Minibinder variants against mRNA interferase EndoA

Target, EndoA from Planctomycetota (possibly a single domain): MRSNLVIVDFRSTIPSAGVRPALVVQNNRDNTRMSNTIVVQVTTTIRRSIENTQLLIDQQHPDWKQSGLRRPSVINCSNIYTIRQQHIAKVIGSLSATTMEQINHCLRTALEL

Starting binder, 64 residues: SNLSNLTDKQVDFLEYLAAIVDAGYDRLEQLGPGGDPEEKAAIEALVAEKLREHDEAFDRYMAQ

Folding the sequences together gives this model.
Amino acid sequence: MRSNLVIVDFRSTIPSAGVRPALVVQNNRDNTRMSNTIVVQVTTTIRRSIENTQLLIDQQHPDWKQSGLRRPSVINCSNIYTIRQQHIAKVIGSLSATTMEQINHCLRTALEL
Amino acid sequence: SNLSNLTDKQVDFLEYLAAIVDAGYDRLEQLGPGGDPEEKAAIEALVAEKLREHDEAFDRYMAQ
């Protein structure tokens, strides 16, 4: 479902990326109808949080607890991937509607929309 | 399907190893083309080792 934070096996798509968290950004109509979904990568390289395509989720963020993230992380809306839903190993949490509006802005910026 | 195969403790360990890999790639980026070749090689070796451990752990967890 859109807004879920998930553990994804990226190895078939990005061999050096391994298995890591990602945020589901595909609409839910397609999430229930298709074998694929669209995610943005989550990284612990938090020094990039100053970029306008990045969103910091750290221990002070209102969604920290519900996110299921174990470490301060950046949602990198410039790294957008289509993945097979079968490569989602676990749903660990979610972001609030308010935070997803910020994600929407980061995605529009990354894609100049 | 198999979305509940990973425990919270297993997720913690996978994310711990992934953070080390992320830190290694970040350090290589900071060093850049002019960085000390021996330091870069050591970081690359650590990253490769941790990524291997990470992938092996994930495969074990998903096989159970």

The site on the target combined nonpolar strand residues (I7, V19, P21, A89, I92), a run of threonines (T43 to T45) and many basic side chains (R11, R20, R47, R48, R70, R71, K90). The binder met it with an N-terminal loop and two helices. All structures and binding outcomes here were computed, and none was measured. Each round made one edit to the baseline, the best binder up to that point.

Round 1 changed D to F at position 59, where the aspartate formed a salt bridge with target R11. Predicted binding was about the same, and the baseline stayed. The phenylalanine found no steady partner, so the bridge seemed dispensable or offset by contacts gained along the binder's first helix.

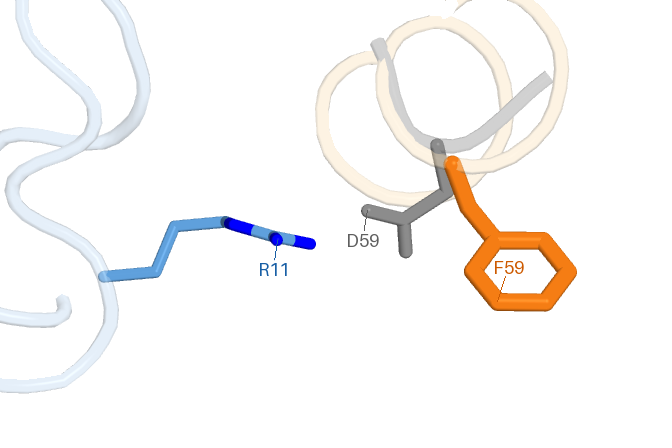
D to F at position 59 beside target R11, with the old side chain gray, the new one orange and target residues blue. In every panel, a dashed line is a polar contact in that particular model; some don't hold up in repeat predictions, and the text doesn't count them.

Round 2 changed L to Y at position 51, which rested against target S16. Computed binding held level, and leucine was retained. The tyrosine reached target P15, S16 and G18 and hydrogen-bonded to the P15 backbone, but binder D55 lost contact with target R11, perhaps cancelling the gain.

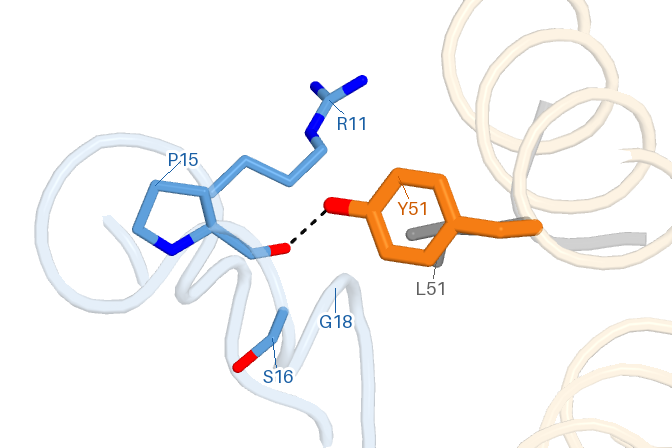
L to Y at position 51, with target R11, P15, S16 and G18.

In round 3 the edit was L to F at position 3, a loop residue lying against target I88 and A89. The modelled interface was no better or worse, so the edit was dropped. The ring lay on target V91 instead, apparently an even trade of nonpolar contacts.

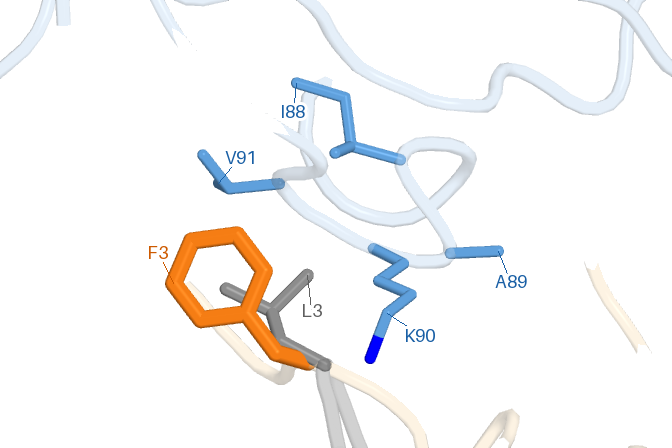
L to F at position 3, with target I88 to V91.

Round 4 changed L to M at position 6, where leucine touched target K90 and hydrogen-bonded to it through its own backbone. Predicted binding was stronger, and this became the baseline. Methionine kept both contacts, while binder S4 gained hydrogen bonds to the target A89 backbone and binder D12 a salt bridge with target R71. The flexible, unbranched side chain may have let the loop settle against the target strand.

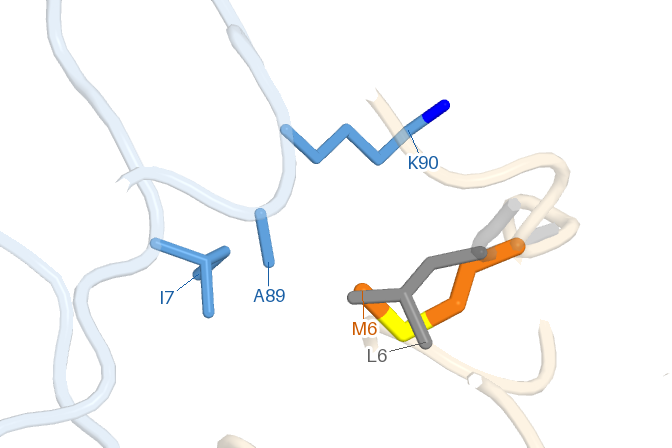
L to M at position 6, with target I7, A89 and K90.

Round 5 changed D to S at position 55, which leaned on target R11. Computed binding hardly moved, and aspartate stayed. Serine only grazed R11, suggesting that this contact contributed little.

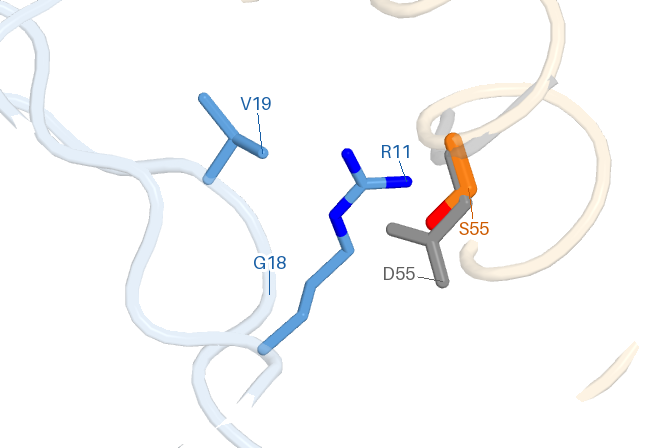
D to S at position 55, with target R11, G18 and V19.

Round 6 tried E to P at position 15, in the first helix, where glutamate touched target P21 and R70 and hydrogen-bonded to the R70 backbone. Predicted binding was similar, leaving the baseline in place. Proline sat against target R70 and R71 in a shifted pose. The binder loop lost its hydrogen bonds to target A89 and K90, but new contacts, including a salt bridge from binder D12 to target R70, may have compensated.

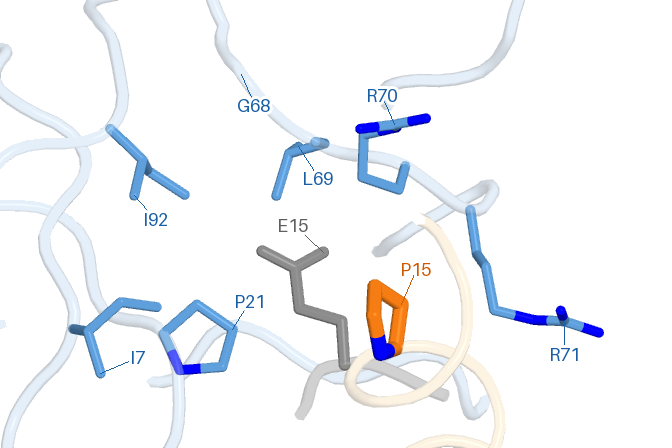
E to P at position 15, with target residues including P21, R70 and R71.

Round 7 changed D to Y at position 59, again replacing the salt-bridge partner of target R11. Computed binding went down sharply, and the edit was discarded. The binder could not be placed reliably on the target. Losing the bridge could not by itself explain this, since phenylalanine had been tolerated on the earlier baseline.

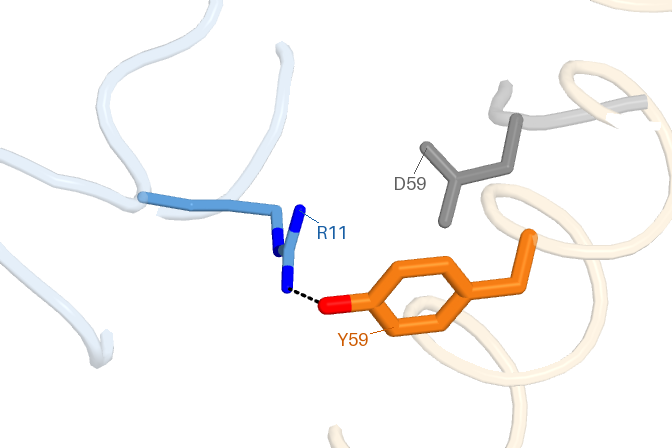
D to Y at position 59, with target R11.

Round 8 changed E to W at position 15, replacing the glutamate that lay against target P21 and R70. The modelled interface improved greatly, and the edit was carried forward. Tryptophan contacted target P21, T44, L69, R70 and R71, and its backbone hydrogen-bonded to R71. The broad ring probably covered surface that neither glutamate nor proline could fill, outweighing the loss of the binder loop's hydrogen bonds to target A89 and K90.

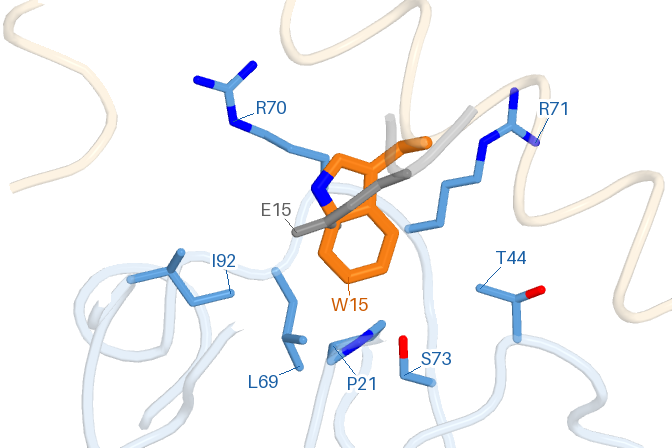
E to W at position 15, with target residues including P21, T44 and L69 to R71.

Round 9 changed D to K at position 22. The aspartate formed a salt bridge with target R20, touched T43 and hydrogen-bonded with T44 and T45. Predicted binding was far weaker, so aspartate remained. No dependable bound arrangement emerged, plausibly because lysine brought a positive charge next to target R20 and its side chain could not accept hydrogen bonds.

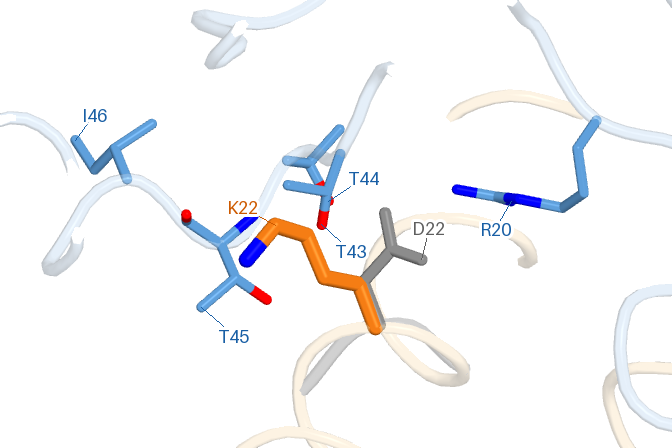
D to K at position 22, laid onto the earlier design's pose, with target R20 and T43 to I46.

Round 10 changed H to N at position 54, a second-helix residue resting on target V19. Computed binding went up, giving a new baseline. Asparagine kept that contact and hydrogen-bonded to the V19 backbone, as histidine had in the starting design. The pose shifted, and binder S4 and M6 regained hydrogen bonds to target A89 and K90. The smaller polar side chain may have allowed helix and loop to engage together.

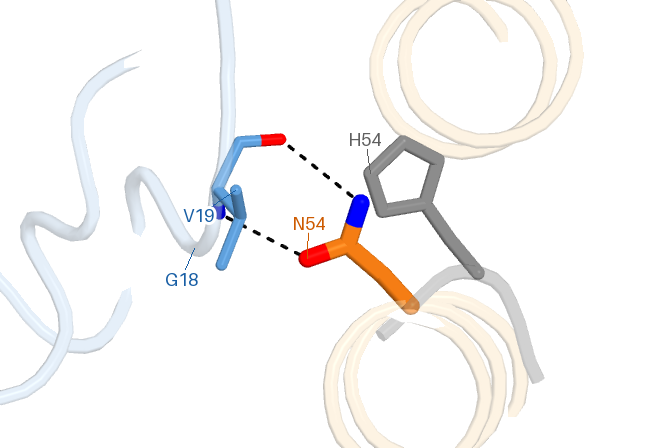
H to N at position 54, with target G18 and V19.

Round 11 tried A to Y at position 18, where alanine touched target R20. The edit was predicted to weaken binding and was not kept. Tyrosine reached target R20, P21 and T44 and hydrogen-bonded to the V42 backbone. Contacts elsewhere were reshuffled, with binder M6 leaving target I7 and binder V11 leaving target I92, so the added bulk may have disturbed the fit.

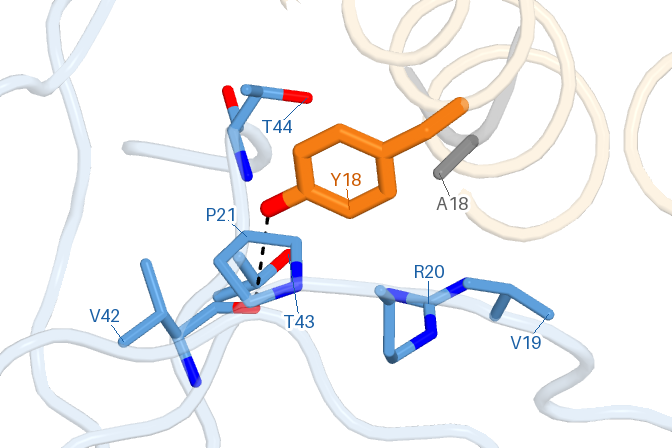
A to Y at position 18, with target V19 to P21 and V42 to T44.

Round 12 changed D to E at position 8, which lay against target R70 in a salt bridge. Predicted binding was essentially unchanged, as was the baseline. Glutamate preserved the bridge, suggesting that either length of acid suited this spot.

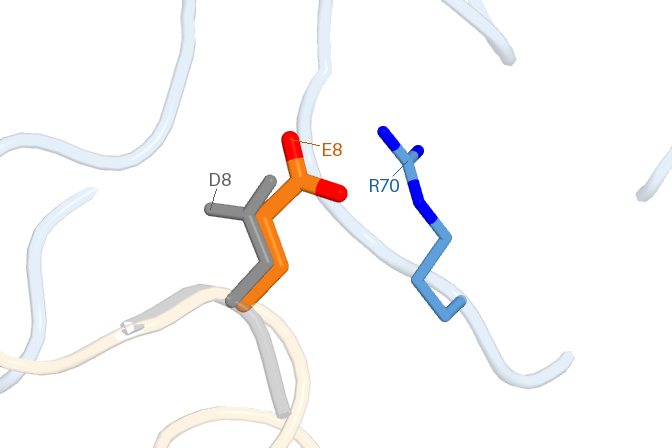
D to E at position 8, with target R70.

Round 13 changed Q to E at position 30, which only brushed target R47. Computed binding stayed level, and glutamine was kept. Glutamate was just as marginal a contact, probably too peripheral for its charge to matter.

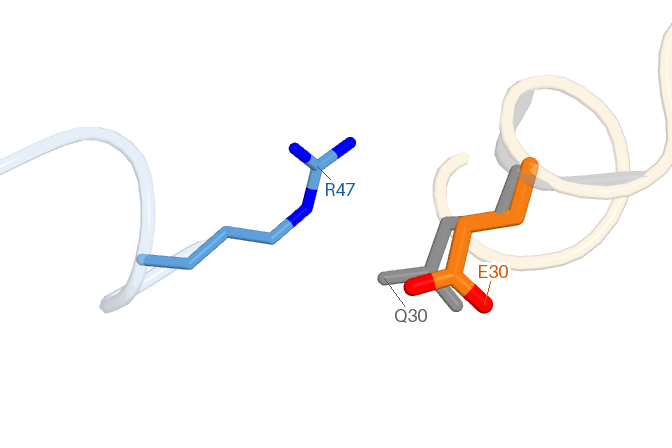
Q to E at position 30, with target R47.

In round 14 the edit was E to Q at position 29, where glutamate made salt bridges with target R47 and R48. The modelled interface was about as good, and the baseline stood. Glutamine hydrogen-bonded to R48, so a neutral polar contact appeared sufficient.

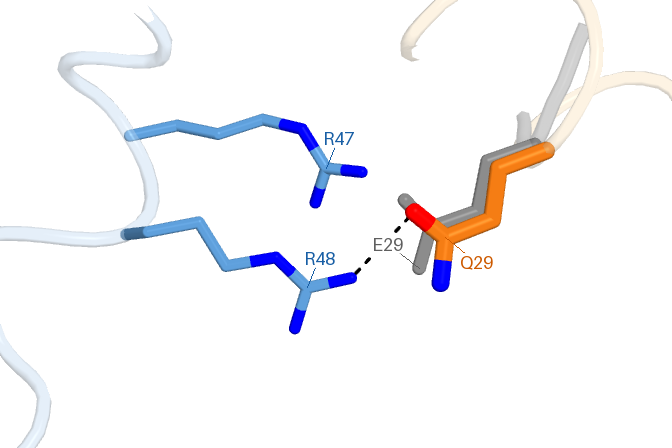
E to Q at position 29, with target R47 and R48.

Round 15 changed A to S at position 19, which sat against target T44. This made no clear difference to predicted binding and was not carried forward. Serine made the same contact, its hydroxyl apparently adding nothing.

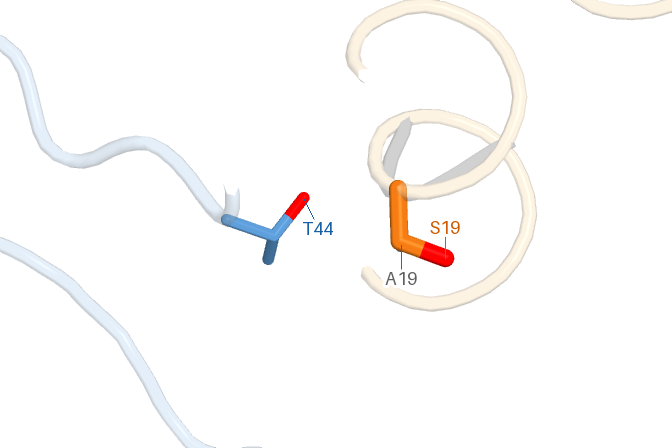
A to S at position 19, with target T44.

Round 16 tried L to Y at position 3, where leucine now touched target I88 and K90. Computed binding remained comparable, and leucine stayed. Tyrosine spread across target I88 to V91, but as with phenylalanine, a ring near the chain's end seemed to offer no advantage.

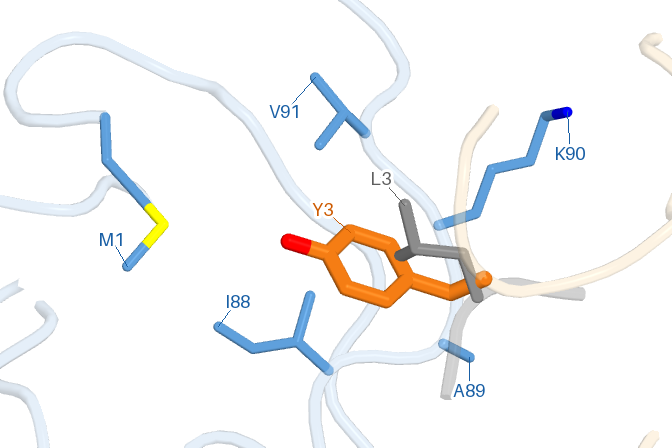
L to Y at position 3, with target M1 and I88 to V91.

Round 17 changed M to Q at position 6. Methionine lay against target I7 and K90, with its backbone hydrogen-bonded to K90. The modelled interface deteriorated severely, and methionine was retained. Glutamine held no lasting contact, and binder S4 lost its backbone pairing with target A89. A polar amide probably could not anchor the loop as leucine or methionine had.

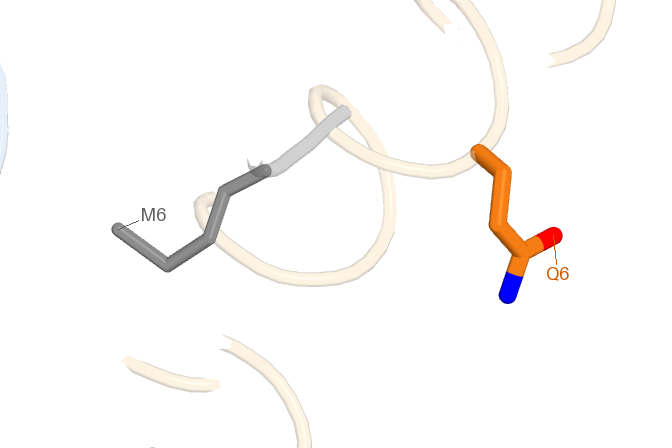
M to Q at position 6, with the old binder laid onto the new pose.

Round 18 changed G to D at position 34, a loop residue with no regular target contact. Predicted binding was much the same, and glycine stayed. Aspartate also remained clear of the target, which likely explained the result, although binder D55 gained a salt bridge with target R11.

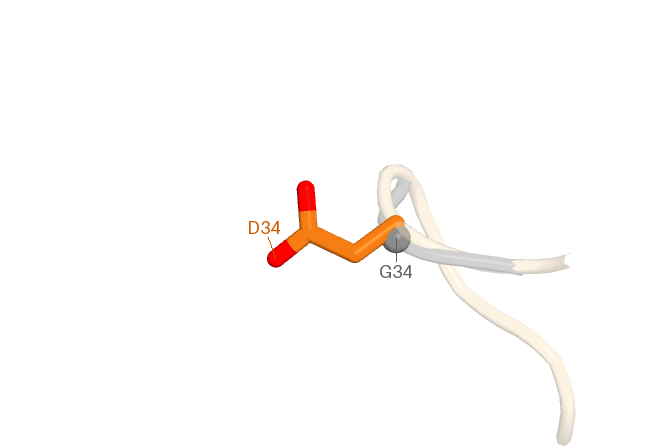
G to D at position 34 of the binder.

The best design was the round 10 variant, carrying L to M at position 6, E to W at position 15 and H to N at position 54. Its predicted binding was far stronger than that of the start, and its interface was modelled with confidence.

Final binder: SNLSNMTDKQVDFLWYLAAIVDAGYDRLEQLGPGGDPEEKAAIEALVAEKLRENDEAFDRYMAQ

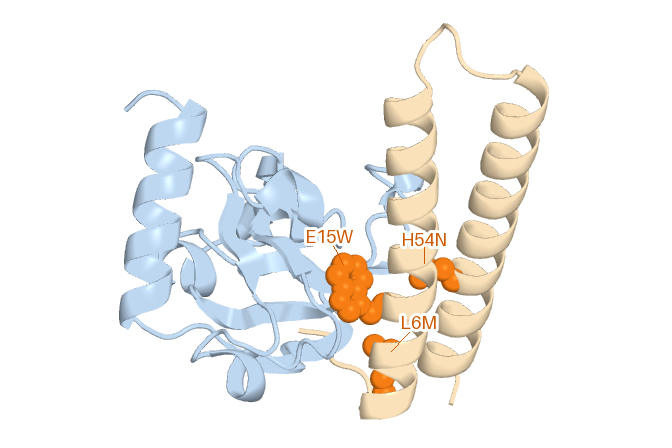
The whole final complex, with the target pale blue, the binder pale orange and side chains that differ from the start as orange spheres.

Against this target, the predictions favored a large aromatic residue at binder position 15, where tryptophan finally lay against target R20, P21, V42 to T44 and R71 and hydrogen-bonded to S73. They also favored a flexible nonpolar residue at position 6, against target I7 and K90, and a compact hydrogen-bonding residue at position 54, facing the target V19 backbone. Aspartate at position 22 suited target R20 and T44, though only lysine was compared with it. Binder V11 and F58 supplied further nonpolar contact but were never varied.

Binder positions 3, 8, 19, 29, 30, 34, 51 and 55 tolerated the edits tried without benefit, even where contacts were added. The predictions argued against a positive charge at position 22, a polar side chain at position 6, a bulky ring in place of alanine at position 18 and, for reasons the contacts did not reveal, tyrosine at position 59.